Student: The target is triosephosphate isomerase from the Patescibacteria group: MYNLKMAKKIIIANWKMNPETGEKAKELFSLSRKAALKLKNTKVVICPPNIYFQSLGGLASKSGRISMGAQDVSIFSGSGPQTGEISAEMLKKIGVEYVILGHSSRRELGESGSDINKKIKNSLATGLKPILCVGEKERCDNGEFMKVVEAQLKESLDGLKSEKSLKNLIIAYEPVWAISKKGSFKADNPDSVFGMSIFIRKTLAAILGEDAVKKIPIIYGGSVASQTVKDFLERGGVNGLLVGGKSLVAKEFEEILKIADSSK

The starting nanobody is: QLQLVESGGGLVQAGGSMRLSCAASGSIIDIIMGWHRQAPGKQRELVAAIKIRGTFYDDSVKGRFTISRDNTKNTVYLQMNSLKVEDTAVYYCARFDLEDLRLNFYWGQGTQVTVSS

Co-folded model of the target and the binder:
């Protein structure tokens, strides 16, 4: 009764602060959507800057294969006087389904674990699917990096053990040192990612309970290329990828999606 | 359904060694296999895991325990050295599988390890 079926995957494109224009955003999205519609085993999430949601929303609304994500959300809920803030409810109402939280670029600007915890709670309460980023900084000496990831998880997920919608949470492991020029020869590899994926699952079990671990996908958010995607998905113990720069090159992203879709 | 049968447990003095085996009813190639343990009155905890060449060890057993596998025999091993009384537990073999973005666990029935002082 044993078979080697293709595993389900999720590929999340973090566009970061790109592209510069709505016309380029529509072009990139259209090409990415076309590639995503060919997939059988892979869900695609595109996370553009907020200014593009309205123009891209019409293009995405009919596809069950491709979804929209935000790159951040307010710690405040609903509507109110908070100048510059965008709430989870506002994002949900315009068709956004996912939100990247705790990305290293936000933590570098001073975002705290307490802020991230509030954003996760607000996101889950509105039916958004938070993508919590964790990862050790560029210096990872003497094995202390695992404690950094553990602390990030504990702080961000505080008070969520009884949360009904934990199935909507995704964890992205993003080792910052793997993209730092100071750590140029410590590029992450699938076997190291495997060890961290298991450590994260163990930590989640301690925080949220063993049953919750079954519901929470783990994805890899470090640098990937089309040549390495298969290795990370087949050997890394992860459910997908959070893709940065390569998601901005339509042809490269299409290749990443094709390889992910055929991976075991 | 993949079936897992643990063996090799028993009584051992502190500082001793023991090797556990987990025989699977089917291929374990490209499958995440692992060992959990449950001490009296405690929750089940992950001890070690393996896929192909990648491994994970809980801090409490690092340097003392080694997980390995023989794909031709569909068997996973846990070599336990320098055993401590706190290693006393029922040890469970597990298979971890990804399905529809969810993690599934398949468990054996367990084997008792008792470490005496």
């Amino acid at each position: 009764m044993y078979n080697l079926k293709m595993a389900k995957k999720i590929i999340i494109a973090n566009w970061k602060m790109n592209p510069e224009t709505g016309e380029k955003a529509k072009e990139l999205f259209s090409l990415s959507r076309k590639a995503a519609l060919k997939l059988k085993n892979t869900k695609v999430v595109i996370c553009p800057p907020n200014i593009y949601f309205q123009s891209l929303g019409g293009l995405a609304s009919k596809s069950g294969r491709i979804s929209m994500g935000a790159q951040d959300v307010s710690i405040f809920s609903g509507s109110g006087p908070q100048t510059g803030e965008i709430s989870a409810e506002m994002l949900k109402k315009i068709g956004v389904e996912y939100v990247i939280l705790g990305h290293s670029s936000r933590r570098e600007l001073g975002e705290s674990g307490s802020d991230i915890n509030k954003k996760i709670k607000n996101s889950l309460a509105t039916g958004l699917k938070p993508i919590l980023c964790v990862g050790e900084k560029e210096r990872c000496d003497n094995g202390e990096f695992m404690k950094v990831v553990e602390a990030q998880l504990k702080e961000s997920l505080d008070g969520l053990k009884s949360e009904k919608s934990l199935k909507n949470l995704i964890i992205a492991y993003e080792p910052v040192w793997a993209i730092s020029k100071k750590g140029s020869f410590k590029a992450d590899n699938p076997d190291s990612v495997f060890g961290m994926s298991i450590f994260i699952r163990k930590t989640l079990a301690a925080i949220l309970g063993e049953d919750a671990v079954k519901k929470i996908p783990i994805i890899y958010g470090g640098s990937v290329a089309s040549q390495t995607v298969k290795d990370f998905l087949e050997r890394g113990g992860v459910n997908g990828l959070l893709v940065g720069g390569k998601s901005l090159v339509a042809k490269e992203f299409e290749e990443i999606l094709k390889i992910a879709d055929s991976s075991k | 359904q993949l079936q897992l049968v643990e063996s090799g447990g028993g009584l051992v003095q502190a500082g001793g060694s023991m090797r556990l085996s987990c025989a699977a009813s089917g291929s374990i190639i490209d499958i995440i296999m692992g060992w959990h343990r449950q001490a009296p009155g405690k929750q089940r905890e992950l001890v070690a895991a393996i896929k192909i060449r990648g491994t994970f060890y809980d801090d409490s057993v690092k340097g003392r325990f080694t997980i390995s596998r023989d794909n031709t025999k569909n068997t996973v091993y846990l070599q336990m050295n320098s055993l401590k009384v706190e290693d006393t537990a029922v040890y469970y073999c597990a298979r971890f599988d990804l399905e529809d973005l969810r993690l599934n666990f398949y468990w054996g029935q367990g084997t008792q390890v008792t470490v005496s002082s």

Tutor: All structures and outcomes here are computational predictions, not measurements.

Student: Is the binder mutation F105Y good or bad for binding?

Tutor: Good, by prediction, so it becomes the parent. In CDR3, F105 rests against target K214, while tyrosine only grazes E210 and K214. Binder L46 gains a backbone hydrogen bond to target K202, and binder L98 shifts from target N239 to G237, so the benefit may be indirect.

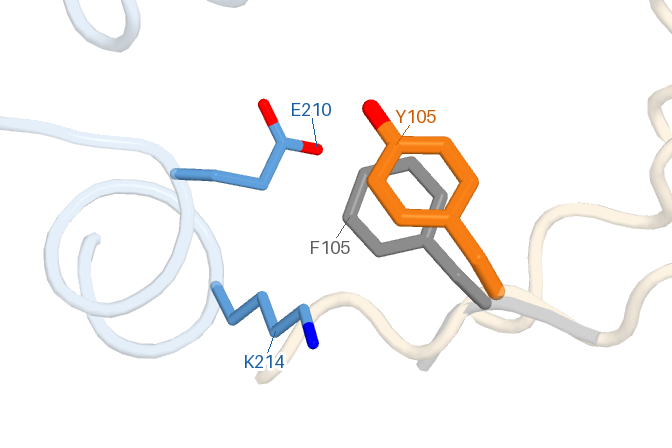
F105Y beside target E210 and K214, with the old side chain gray, the new one orange and target residues blue. Throughout, dashed lines are the polar contacts of just the one model drawn; the text goes by what most predictions agree on, which may be fewer bonds.

Student: Up, down or flat: where do A49I and D100Q take binding?

Tutor: Far down in the model, with no reliable placement. A49 in CDR2 sits against target F194 and I198, while D100 in CDR3 skims target M6, A7 and K8. Isoleucine may crowd the hydrophobic patch, but neither mutation is isolated.

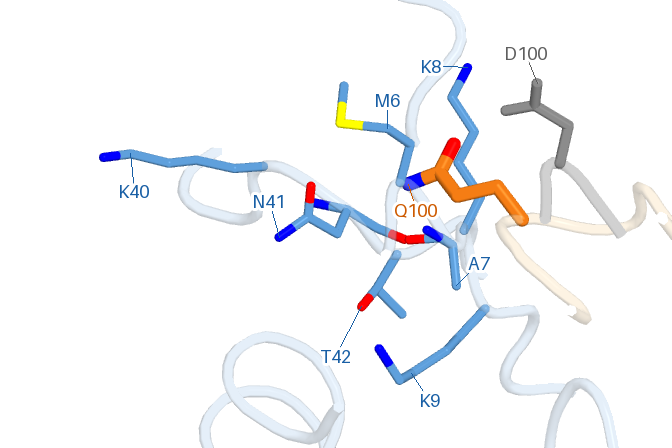
D100Q overlaid on the parent's pose, near target M6, A7 and K8.

Student: Does F56Y make a better or a worse binder?

Tutor: Neither; predicted binding stays comparable, and F56 stays. Either CDR2 ring lies against the target's helical I198, F199 and K202. Tyrosine adds target G195, while binder L46 loses its hydrogen bond.

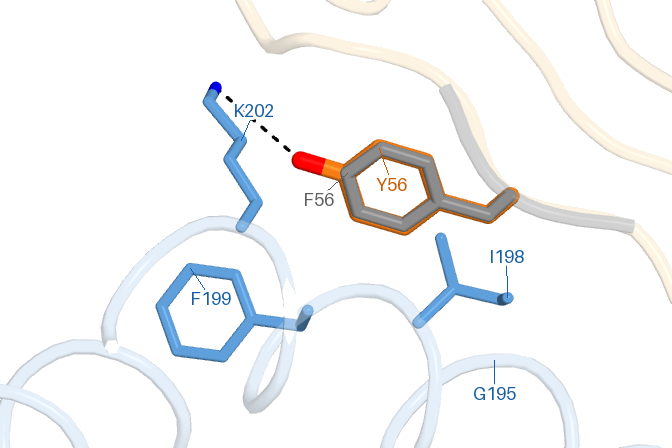
F56Y with target G195, I198, F199 and K202.

Student: Is the F56L version a better binder than the parent?

Tutor: No, it is predicted to be far poorer, with no convincing bound arrangement. Leucine is hydrophobic too, but probably cannot replace a broad, flat ring against target I198, F199 and K202.

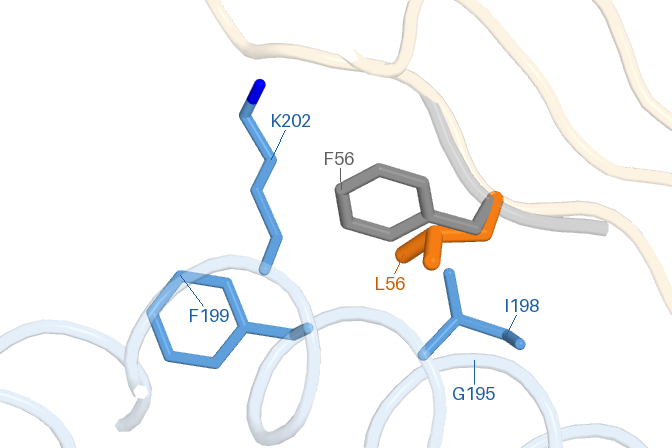
F56L overlaid on the parent's pose, near target I198, F199 and K202.

Student: Does T55I retain, exceed or fall short of the parent's binding?

Tutor: It is expected to retain it, and is not carried forward. Both side chains at this CDR2 position only brush target F194 and G195, so extra hydrophobicity apparently has little to work with.

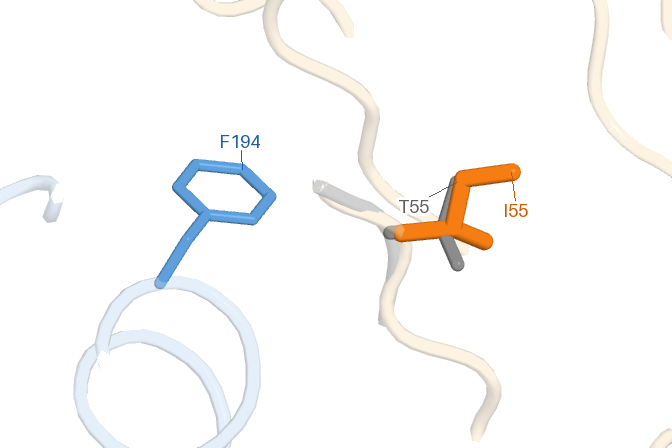
T55I beside target F194.

Student: What is the effect of K51L with F96M?

Tutor: Neutral, as modelled, so the parent stands. In CDR2, leucine keeps lysine's contacts with target F194 and R235 but loses its hydrogen bond to the E234 backbone. Position 96 in CDR3 grazes target I198 either way, and binder L101 leaves target K8.

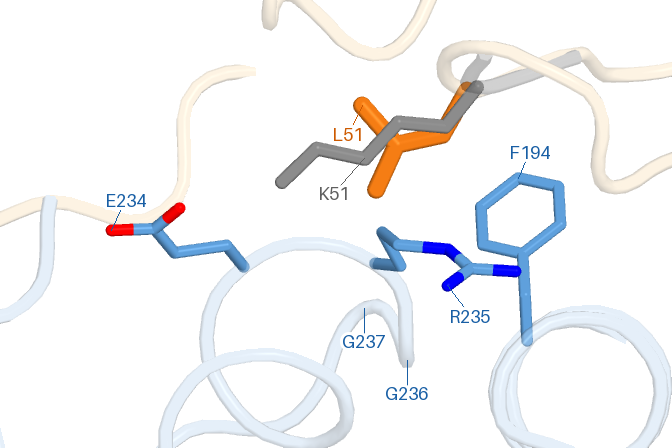
K51L with target F194, E234 and R235.

Student: Is F56I good or bad for binding?

Tutor: Very bad, by prediction, and the binder finds no dependable position. Like leucine, isoleucine lacks the ring that covers target I198, F199 and K202, suggesting that hydrophobicity alone is insufficient.

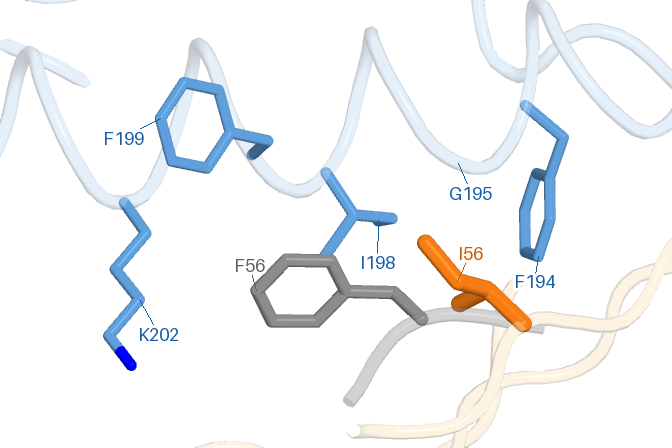
F56I overlaid on the parent's pose, near target I198, F199 and K202.

Student: Is binding up, down or flat with L103D?

Tutor: Sharply down in the model, with no trustworthy complex. L103 in CDR3 leans on target K214, and their backbones share a hydrogen bond. Aspartate might seem a natural partner for lysine, but this site probably needs nonpolar contact with lysine's long hydrocarbon stem.

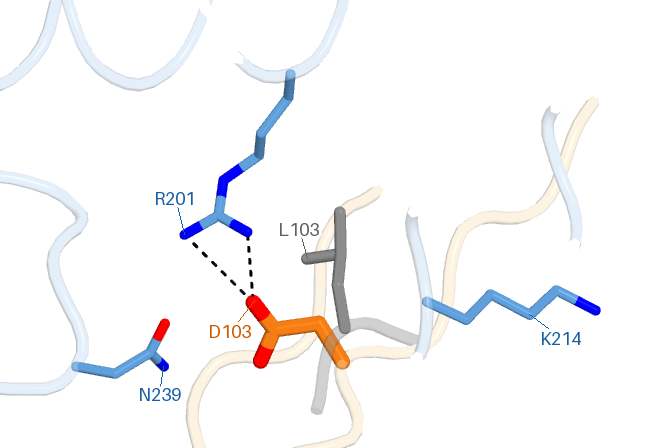
L103D overlaid on the parent's pose, near target R201, K214 and N239.

Student: Does K51G give a better or a worse binder?

Tutor: A better one, as computed, and the new parent. Glycine gives up lysine's contacts with target E234 and R235 and only brushes F194, while binder R53 now settles against target R235. Extra room or flexibility may let CDR2 adjust. Charge removal alone is a doubtful explanation, since the variant containing K51L is neutral.

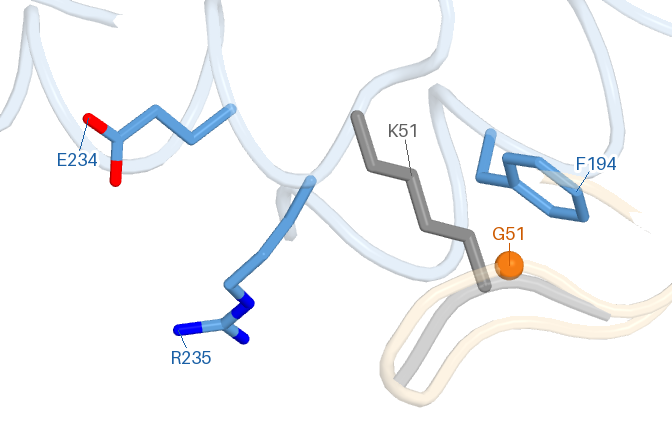
K51G with target F194, E234 and R235.

Student: Is the A49W version better than this parent?

Tutor: No, its predicted binding is far poorer, and its placement is uncertain. Alanine fits against target I198, where tryptophan presumably has no room. That agrees with the variant containing A49I.

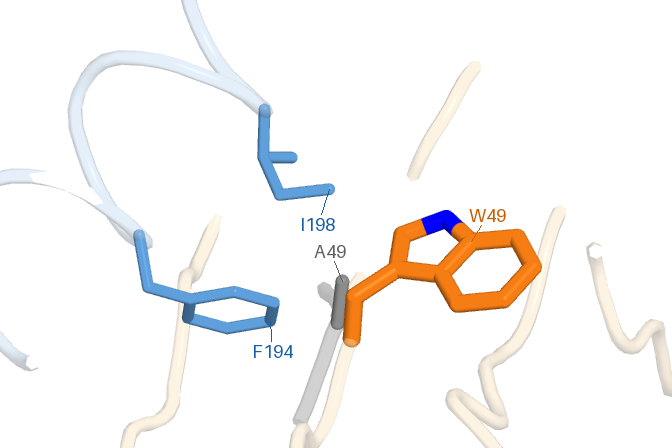
A49W beside target F194 and I198.

Student: Does D30G with F96M retain, exceed or fall short of the parent's binding?

Tutor: It exceeds it in the prediction, and both mutations are kept. Position 30 in CDR1 has no lasting target contact before or after. M96 lightly touches target I198, where F96 makes no consistent contact, and binder L46 stops resting on target K202. These contacts do not explain the gain, and neither mutation can take sole credit.

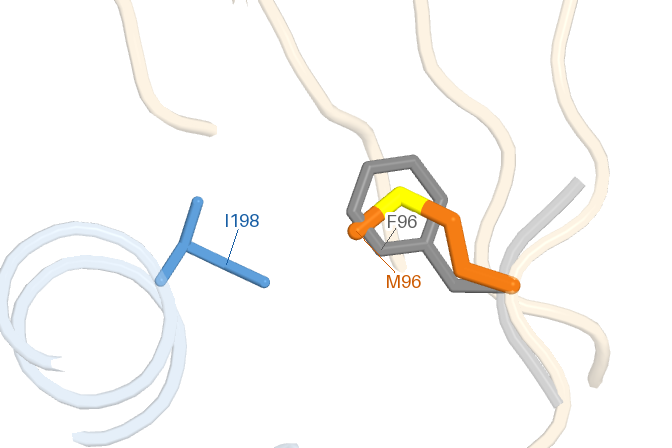
F96M beside target I198.

Student: What do G51L and L98F do to binding?

Tutor: Negative, strongly so in the model, leaving no credible binding position. In the parent, G51 skims target F194 and L98 in CDR3 lies against target G237. Added bulk could crowd either site.

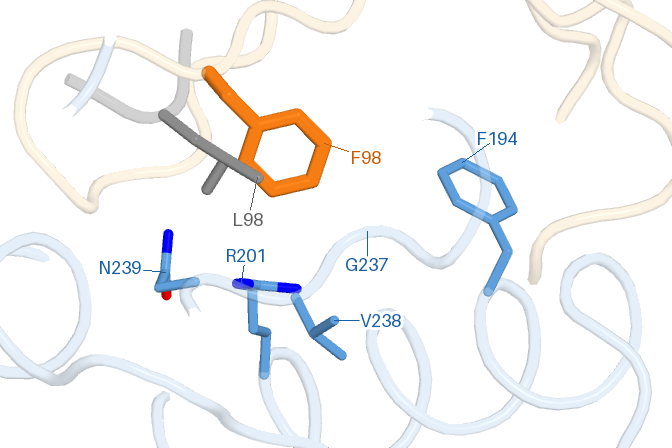
L98F among target F194, R201, G237 and N239.

Student: Good or bad for binding: R53Y with F56M?

Tutor: Bad, by a large predicted margin. In CDR2, Y53 still touches target R235 and removes a like-charge pairing, but loses arginine's salt bridge to target D191. M56 reaches the same target residues as phenylalanine: G195, I198, F199 and K202. Losing the ring may matter, as earlier variants suggest, but the two effects cannot be separated.

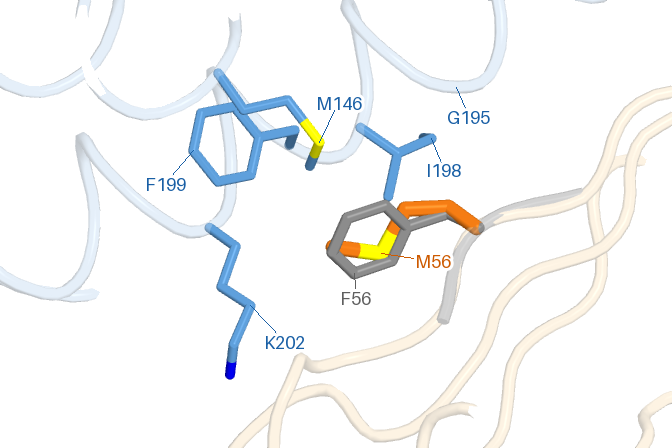
F56M with target G195, I198, F199 and K202.

Student: Up, down or flat for G51L with I52N?

Tutor: Flat, as computed, so neither is kept. L51 sits more fully against target F194 and reaches R235, and binder A49 also gains target F194. However, I52 rests on target E234 and R235, whereas asparagine only grazes R235. Binder R53 loses both its salt bridge to target D191 and its like-charge encounter with R235. Gains and losses may cancel. Tolerance of L51 here also casts suspicion on L98F in the earlier pair.

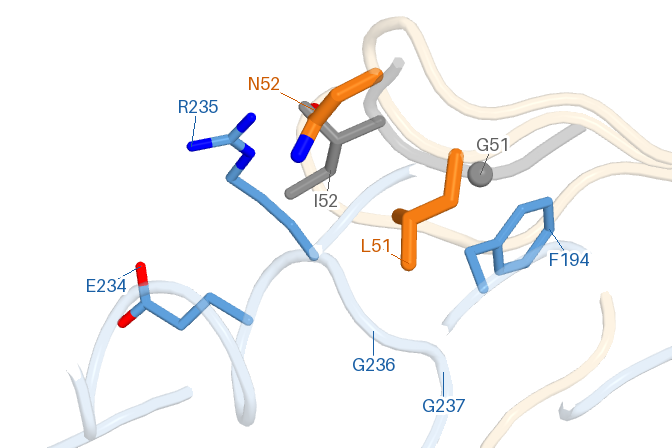
G51L and I52N with target F194, E234 and R235.

Student: Do E99S and D100Q make a better or a worse binder?

Tutor: A better binder, by prediction, and both are kept. In CDR3, E99 has no stable contact and D100 only skims target K8. Now S99 touches target A7 and forms a backbone-to-backbone hydrogen bond with K8, which Q100 also lies against. Binder L98 gains contact with target R201 and a backbone hydrogen bond to N239. Binder A49 gains target F194, while binder L101 loses target I10. The neutral pair may seat the loop better, though neither mutation is tested alone.

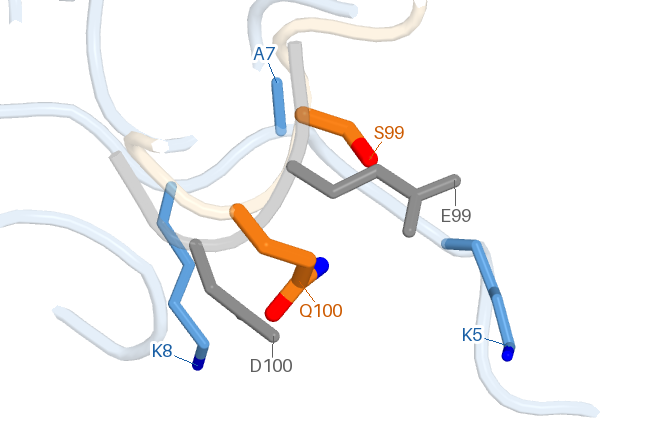
E99S and D100Q with target K5, A7 and K8.

Student: Which design ranks best overall?

Tutor: That last variant, predicted to bind far better than the start. It carries D30G, K51G, F96M, E99S, D100Q and F105Y: QLQLVESGGGLVQAGGSMRLSCAASGSIIGIIMGWHRQAPGKQRELVAAIGIRGTFYDDSVKGRFTISRDNTKNTVYLQMNSLKVEDTAVYYCARMDLSQLRLNYYWGQGTQVTVSS

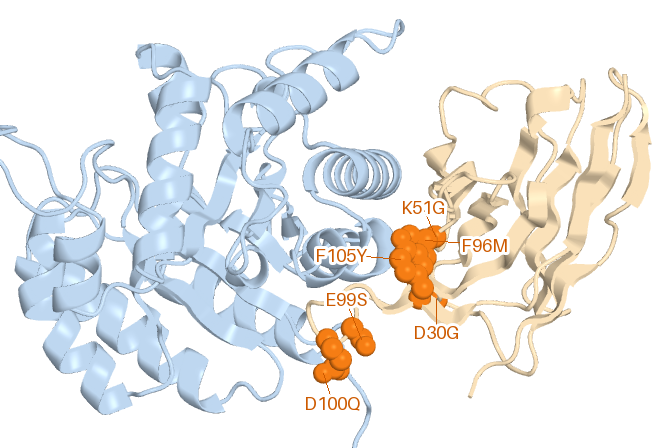
The final complex, with the target pale blue, the binder pale orange and side chains that differ from the start as orange spheres.

Student: What does this target want from a binder?

Tutor: The predictions favor close hydrophobic coverage of the target's helical F194, I198 and F199, using binder I32, a small alanine at 49 and an aromatic ring at 56. Beside that patch, target K202 forms salt bridges with binder E45 and D58 and a hydrogen bond with the L46 backbone. Binder I52 and R53 meet target R235, with glycine favored over lysine at binder position 51.

In CDR3, they favor leucines at 98, 101 and 103, neutral polar residues at 99 and 100 beside target A7 and K8, and tyrosine at 105. Backbone hydrogen bonds tie this loop to target K8, K214 and N239.

They disfavor bulk at binder position 49, nonaromatic replacements at 56, aspartate at 103 and possibly phenylalanine at 98. A nearby target lysine is not, by itself, a reason to add an acidic side chain.